Scientist: The target is cytochrome b-c1 complex subunit 7 from Myida, possibly just one domain of it. Where does the antibody Fv sit?

Colleague: On a mostly helical stretch that mixes charged and nonpolar side chains. All the structures and outcomes we discuss are computed, and none is measured.

Scientist: Here is the target: MGILSRVVNSIPGLSGLIWRTAEFPKLGLMIHDLYCPIKSPVVKEAIKRLPERVAVERQLRISRAITLGMAHKHLPQEEWMTPEKNVPYMDEAIKQVEREMNLKAQLNEQIYSFKSSNLAISGSLKHALPPSK

And the starting Fv: VH: EVQLQESGPSLVKPSQTLSLTCSVTGDSIIFDGWSWIRKFPGNKLEYMGYIYYDGSAYYHPSLKSRISITRDTSKNQYYLQLNSVTTEDTATYYCASYRGEVWGAGTTVTVSS VL: DIVLTQSPATLSVTPGDSVSLSCRASQSIINDVHWYQQKSHESPRLLIKYAATRESGIPSRFSGSGSGTDFTLSINSVETEDFGMYFCQQDYEKPTTFGGGTKLEIK

Backbone model:
Amino acid sequence: MGILSRVVNSIPGLSGLIWRTAEFPKLGLMIHDLYCPIKSPVVKEAIKRLPERVAVERQLRISRAITLGMAHKHLPQEEWMTPEKNVPYMDEAIKQVEREMNLKAQLNEQIYSFKSSNLAISGSLKHALPPSK
Amino acid sequence: EVQLQESGPSLVKPSQTLSLTCSVTGDSIIFDGWSWIRKFPGNKLEYMGYIYYDGSAYYHPSLKSRISITRDTSKNQYYLQLNSVTTEDTATYYCASYRGEVWGAGTTVTVSS
Amino acid sequence: DIVLTQSPATLSVTPGDSVSLSCRASQSIINDVHWYQQKSHESPRLLIKYAATRESGIPSRFSGSGSGTDFTLSINSVETEDFGMYFCQQDYEKPTTFGGGTKLEIK
Repeated sequence: MGILSRVVNSIPGLSGLIWRTAEFPKLGLMIHDLYCPIKSPVVKEAIKRLPERVAVERQLRISRAITLGMAHKHLPQEEWMTPEKNVPYMDEAIKQVEREMNLKAQLNEQIYSFKSSNLAISGSLKHALPPSK
Repeated sequence: EVQLQESGPSLVKPSQTLSLTCSVTGDSIIFDGWSWIRKFPGNKLEYMGYIYYDGSAYYHPSLKSRISITRDTSKNQYYLQLNSVTTEDTATYYCASYRGEVWGAGTTVTVSS
Repeated sequence: DIVLTQSPATLSVTPGDSVSLSCRASQSIINDVHWYQQKSHESPRLLIKYAATRESGIPSRFSGSGSGTDFTLSINSVETEDFGMYFCQQDYEKPTTFGGGTKLEIK
């Protein structure tokens, strides 16, 4: 989704073509509804942080889309999702989760480095010795 | 055009069970969530709960021990059951879509001996 | 529970006046507030969702603003059909709650 979004935005008129031809707008889905919480731990955590109504509305759109898709039907054209109606409702939650995961990774690297330095220091000090306790 | 209409008794005795039906026309109830909301004398609104697209329900914690919201997709109806009513349950009861976009006309239920 | 406090409780105006109705939340709800109108002997009608988004079919004289804890419903040039009760609602978190309402009445 991220790489595809960058490619779509870099080609003039491609976003409009995708919105006119893609299946997801005809099923009433927003772009962020396509994010999969099973394949992405970031998305899974971000969904938990959404306001209650936003999370419920997401699920309602997805459930309707599945039912319509199984019946090989689309919404009436006046109900199709448009760029103007599309809300990037998960952006802030995703940014927060990614920031937290980066901080945890940086902290874990510092702990790893500290433990390795302590082991190296401990090995260098084994001749100087502290008594066993 | 989606339309909702409540039906059920207008008078219920204390300690009995209040049972209401919401009939939905113009769309299938499997495409949305559906709520029960009541308005007390004095214009106070209470959100009682809702039923999801998958048939699971959420209930207001103060009502959880005595409320049930269910549905029948073949009749395109969903239901409110409120057990052990008291005079404090006297209200106008509304069914509505989860987003509040469509409401029924409301049905006034009086709980009295 | 998130408490929504609406003020004033009653607002008396002449048709043509512009008014603002307040809804304050006991904690931040970002923009997860929705405004309803209920006229005498009618069901509630959704006016504004997510603080500022006007529902389809709602006249442009209705507008919403605010974020966090302070929210406002504005009616520019009140019409005779606008008198009645106005409620705010949050569903940012469970349990869903309503404000106590503001009665808009003719002076």

Numbering runs sequentially along the heavy chain (HC), light chain (LC) and target. Each candidate is made from the baseline, the best design so far, and compared with it. What does HC Y98D in CDR-H3 do?

Colleague: It brings a large predicted loss. The tyrosine rests against target V56, while the aspartate version has no reliable placement on the target. A short, charged side chain is probably poor cover for a nonpolar valine.

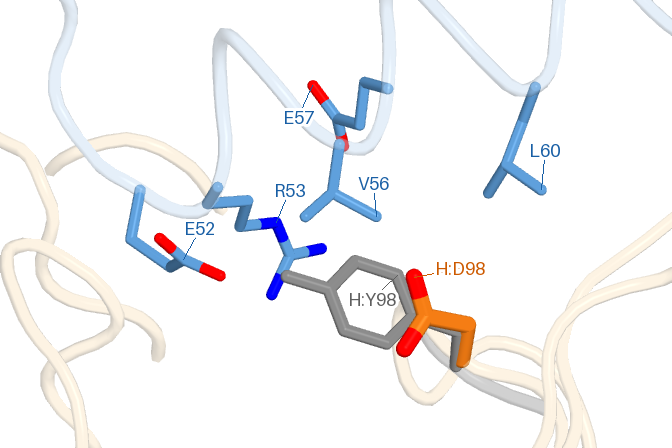
HC Y98D overlaid on the baseline pose near target R53, V56 and E57, with the old side chain gray, the new one orange and target residues blue. These views use one predicted model apiece and draw its polar contacts as dashes; the description keeps to bonds found in a majority of the models.

Scientist: And LC H34E in CDR-L1?

Colleague: The predicted loss is large, with no dependable pose. The histidine touches and hydrogen-bonds to target R53. Glutamate might seem a natural partner for arginine, but LC D91 already forms that salt bridge, and a second acid nearby may be unfavorable.

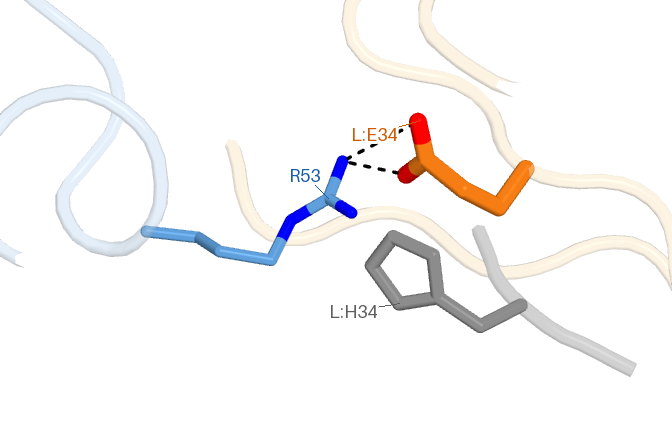
LC H34E beside target R53.

Scientist: What about HC Y53Q in CDR-H2?

Colleague: That gives a large predicted loss. The tyrosine lies against target Q59, L60 and S63 and hydrogen-bonds to Q59. Glutamine can hydrogen-bond too, yet no convincing complex emerges, which suggests that nonpolar surface matters here.

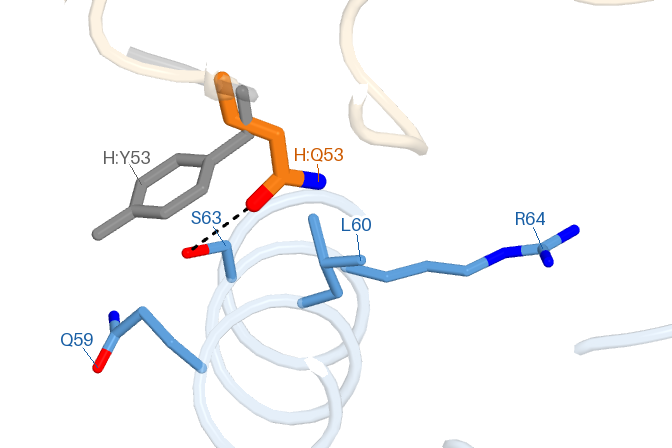
HC Y53Q with target Q59, L60, S63 and R64.

Scientist: How does LC Y50Q in CDR-L2 fare?

Colleague: It is a large predicted loss, and the binding mode becomes uncertain. The tyrosine covers target R53, V54 and E57, with a hydrogen bond to E57. A flexible, polar glutamine may be unable to replace that cover in this design.

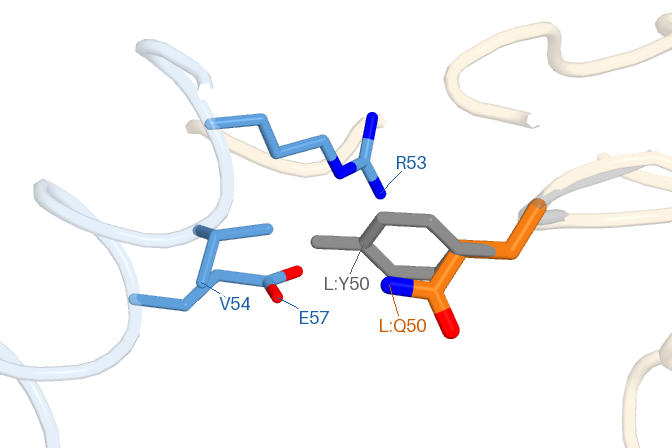
LC Y50Q overlaid on the baseline pose near target R53, V54 and E57.

Scientist: What happens with HC F31L in CDR-H1?

Colleague: The prediction is essentially unchanged, so the baseline stays. Phenylalanine contacts target R64 and T67, whereas leucine keeps only T67. A smaller hydrophobic group appears sufficient at this end of the site.

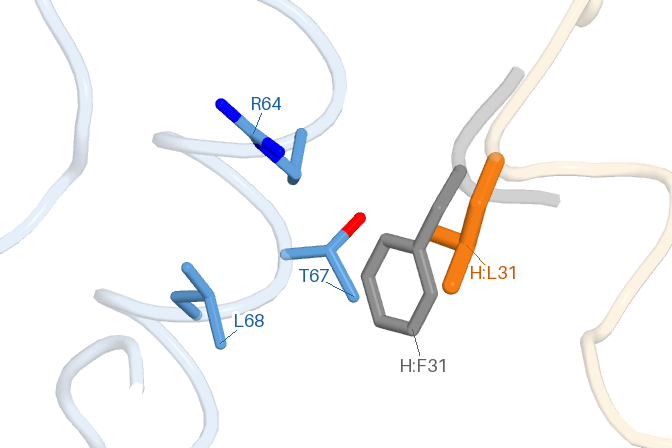
HC F31L with target R64, T67 and L68.

Scientist: And HC F31S?

Colleague: Serine produces a large predicted loss. In place of the ring's contacts with target R64 and T67, there is no trustworthy pose. Taken with leucine, this suggests the position needs some nonpolar bulk, though not necessarily a ring.

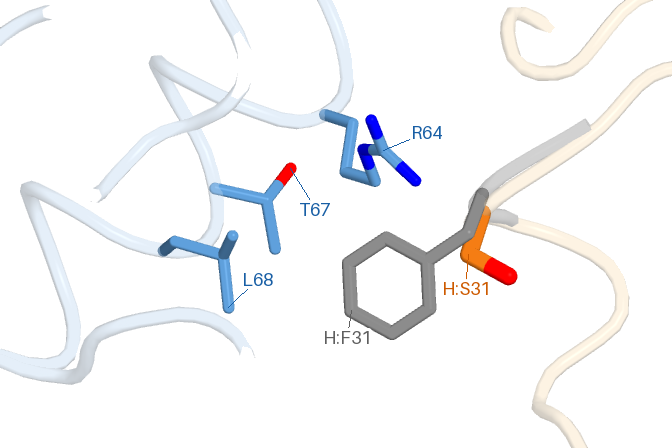
HC F31S overlaid on the baseline pose near target R64, T67 and L68.

Scientist: What about HC I30R in CDR-H1 together with LC Y92H in CDR-L3?

Colleague: The pair is a large predicted loss and cannot be placed with confidence. HC I30 only grazes target S63, while LC Y92 leans on target P51 and makes a backbone hydrogen bond with target E52. Histidine may cover the proline less well, or arginine may add unwelcome charge near target R64. Either edit could be responsible.

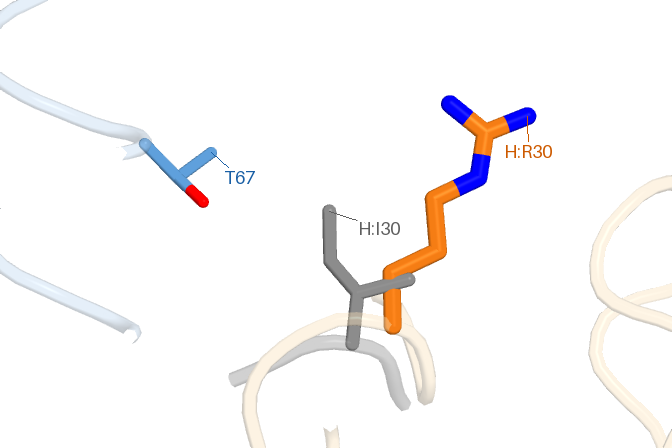
HC I30R overlaid on the baseline pose near target T67.

Scientist: How about HC Y53V with LC D32Y, in CDR-H2 and CDR-L1?

Colleague: Together they give a predicted gain and become the baseline. Valine gives up the hydrogen bond to target Q59 but still touches Q59, L60 and S63, consistent with a need for nonpolar surface. LC D32 merely brushes target P51 and R53, whereas the new tyrosine lies against both and reaches V54.

Elsewhere, HC Y52 gains a hydrogen bond to target E52, and LC Y50 one to target R53. HC R99 loses its backbone hydrogen bond to that arginine, LC H34 its packing against it, and HC F31 its contact with target R64. The added aromatic cover is a plausible cause of the gain, but neither edit is isolated.

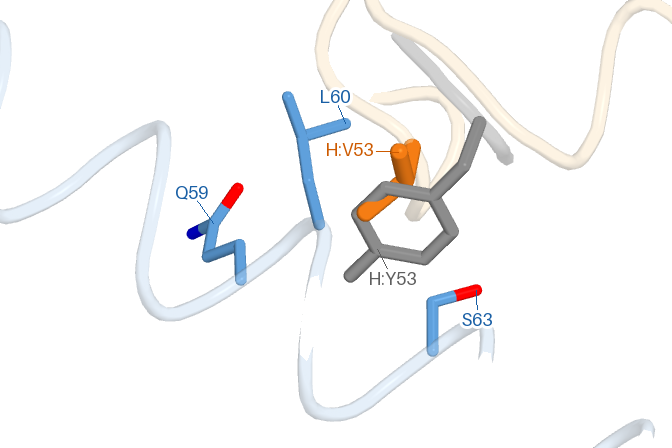
HC Y53V with target Q59, L60 and S63.

Scientist: What does LC K94Y in CDR-L3 do?

Colleague: It leads to a predicted loss. Both side chains touch target E52, but tyrosine lacks the positive charge that probably suits this acid. The hydrogen bonds from HC Y52 to target E52 and LC Y50 to target E57 also disappear, as does HC Y98's contact with target R53. HC R99 gains a salt bridge to target E57, though it comes close to the like-charged R53.

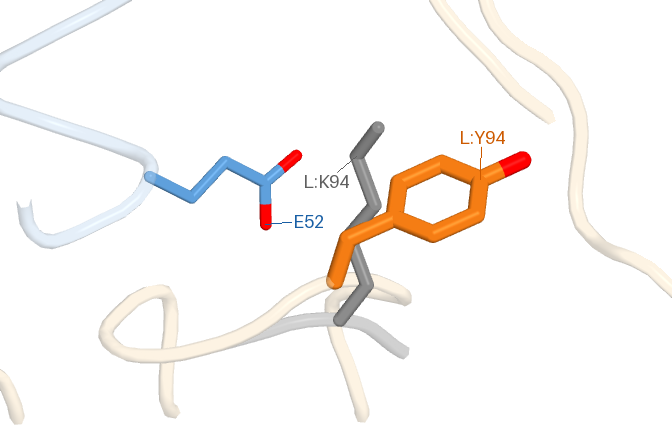
LC K94Y beside target E52.

Scientist: And HC Y98D combined with LC Y32D?

Colleague: A large predicted loss follows, with no credible pose. In the baseline, HC Y98 covers target R53 and V56, and LC Y32 covers target P51, R53 and V54. Both rings give way to small acids. Since HC Y98D alone is so damaging in the starting design, this says little about LC position 32 itself.

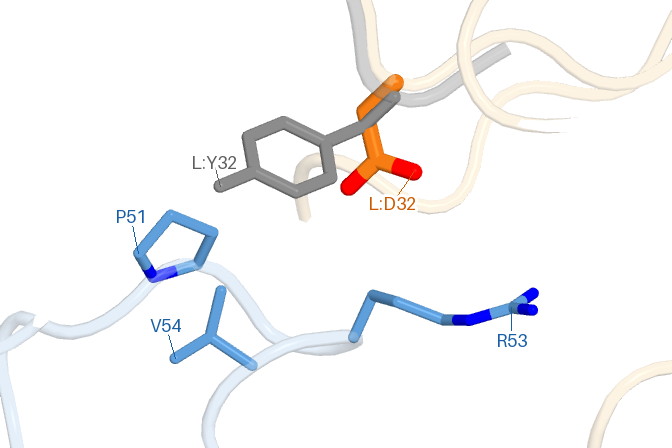
LC Y32D overlaid on the baseline pose near target P51, R53 and V54.

Scientist: What about HC G33R in CDR-H1 plus LC E93D in CDR-L3?

Colleague: That combination is a large predicted loss, leaving the placement unresolved. The glycine makes only glancing contact with target L60, and the glutamate with target E52. A long, charged arginine may not fit where glycine sits, although the shorter acid could contribute too.

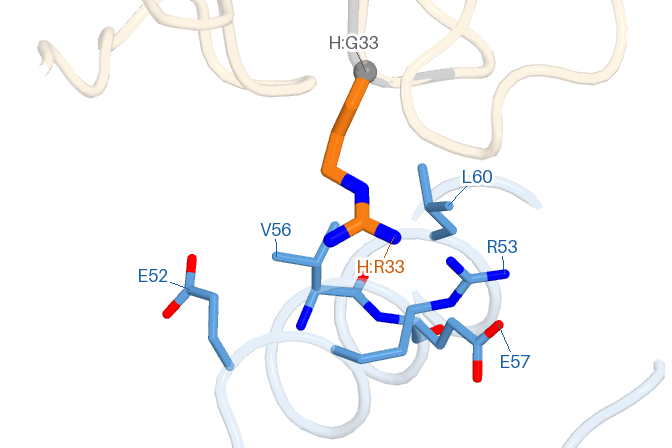
HC G33R overlaid on the baseline pose near target E52, R53, V56, E57 and L60.

Scientist: How does HC D54S in CDR-H2 turn out?

Colleague: It earns a predicted gain and joins the baseline. Neither aspartate nor serine contacts the target consistently, so any effect is probably indirect, through loop shape or charge. HC R99 forms a salt bridge with target E57 while nearing target R53. Meanwhile HC V53 leaves target Q59, and the hydrogen bonds from HC Y52 to target E52 and LC Y50 to target E57 vanish. Similar shifts accompany LC K94Y, so they do not explain the gain.

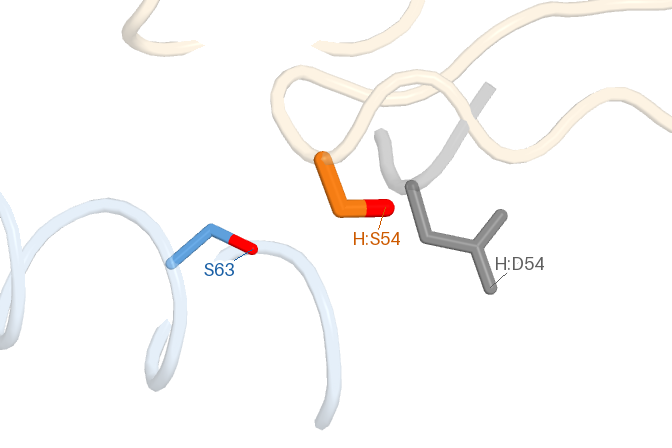
HC D54S near target S63.

Scientist: And HC Y52L, in the same loop?

Colleague: This is a predicted gain, and leucine is carried forward. It contacts target V56 and Q59, just as tyrosine does. The tyrosine has no hydrogen bond to the target in this baseline, so a compact hydrophobic group may fit better at little cost. The contacts alone do not reveal why.

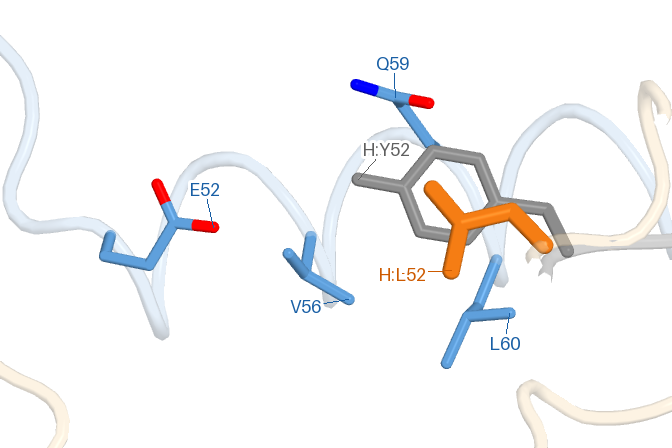
HC Y52L with target E52, V56, Q59 and L60.

Scientist: What happens with LC Y50M?

Colleague: There is no appreciable predicted change, and the baseline keeps tyrosine. The ring now touches and hydrogen-bonds to target R53, which methionine hardly reaches. LC H34 picks up packing against that arginine, while HC R99 loses packing against target R53 and E57. Methionine may be tolerated better than glutamine because it is less polar, or because LC Y32 now shares the job of covering R53.

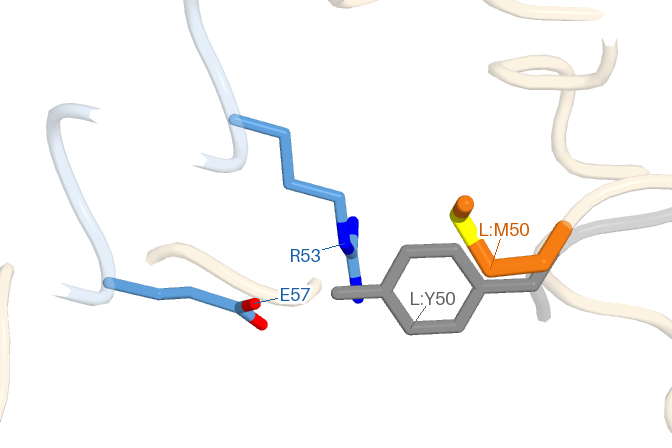
LC Y50M with target R53 and E57.

Scientist: What about HC Y50V in CDR-H2 together with LC Y50F?

Colleague: They amount to a predicted loss. HC Y50 hydrogen-bonds to target E52 and touches target V56, but valine has no lasting contact. LC F50 still lies against target R53, minus the hydrogen bond, and HC Y58 gains one to target Q59. Because methionine is tolerated at LC position 50, I suspect the HC edit, though the pair cannot settle that.

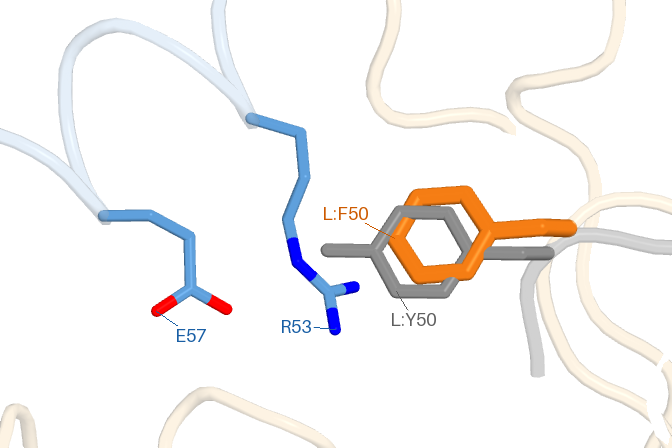
LC Y50F with target R53 and E57.

Scientist: And HC I30T in CDR-H1?

Colleague: The predicted result is about level, so the baseline holds. Isoleucine just skims target T67, and threonine makes no regular contact. This position seems to contribute little directly.

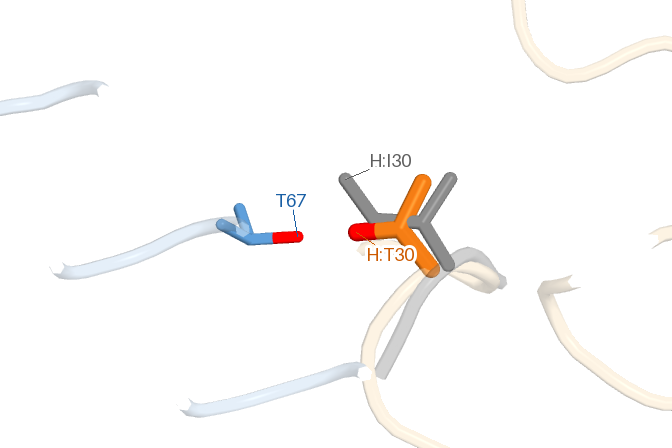
HC I30T near target T67.

Scientist: How does HC F31L fare alongside HC R99H in CDR-H3?

Colleague: The result is a predicted loss. Phenylalanine touches target R64 and T67, but this time leucine holds neither. Histidine still contacts target R53 and E57 and removes the close pairing of positive charges, but trades the E57 salt bridge for a hydrogen bond. LC Y50 also bonds to target E57, and HC Y98 loses contact with target R53. The lost salt bridge may matter, yet leucine's earlier tolerance need not carry over to this baseline.

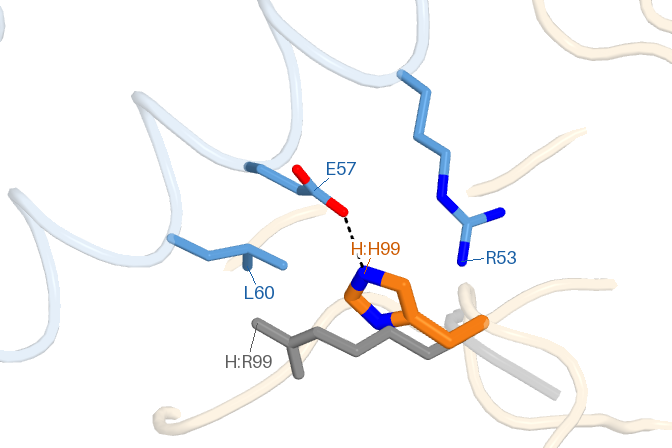
HC R99H with target R53, E57 and L60.

Scientist: Which design is best overall?

Colleague: The one carrying HC Y52L, HC Y53V, HC D54S and LC D32Y. It shows a large predicted gain over the start, with moderate confidence in its interface.

Its sequence is: VH: EVQLQESGPSLVKPSQTLSLTCSVTGDSIIFDGWSWIRKFPGNKLEYMGYILVSGSAYYHPSLKSRISITRDTSKNQYYLQLNSVTTEDTATYYCASYRGEVWGAGTTVTVSS VL: DIVLTQSPATLSVTPGDSVSLSCRASQSIINYVHWYQQKSHESPRLLIKYAATRESGIPSRFSGSGSGTDFTLSINSVETEDFGMYFCQQDYEKPTTFGGGTKLEIK

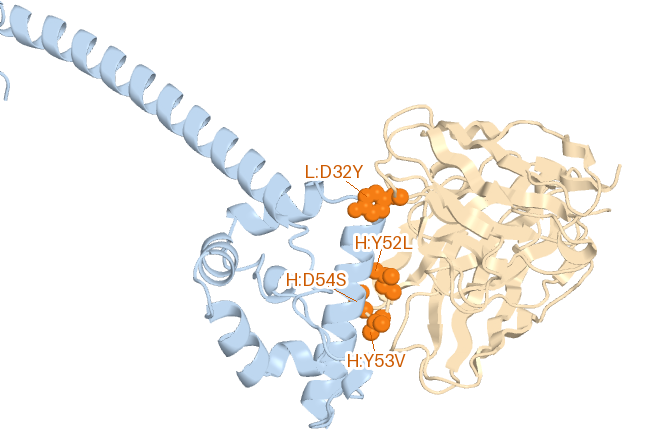
The whole final complex, with the target pale blue, the binder pale orange and side chains that differ from the start as orange spheres.

Scientist: So what does this target want from a binder?

Colleague: The predictions favor surrounding target R53 with a salt bridge from LC D91, hydrogen bonds from LC H34 and LC Y50, and aromatic cover from LC Y32 and HC Y98. LC position 50 also accepts methionine in the improved design. LC Y92 covers target P51, and its backbone bonds to target E52.

Along the helix, they favor nonpolar surface: HC Y98 and HC L52 on target V56, HC V53 by target S63, and a sizeable hydrophobic group at HC position 31 against target T67. The target's acids appear to suit HC Y50 and LC K94 at E52 and HC R99 at E57, though the evidence for HC Y50 and HC R99 comes from paired edits. At HC position 54, serine is preferred to aspartate.

They argue against acids at HC position 98 or LC position 34, glutamine at HC position 53 or LC position 50, serine at HC position 31 and tyrosine at LC position 94. Although target R53 sits at the center of the interface, the models favor covering it over placing more negative charge beside it.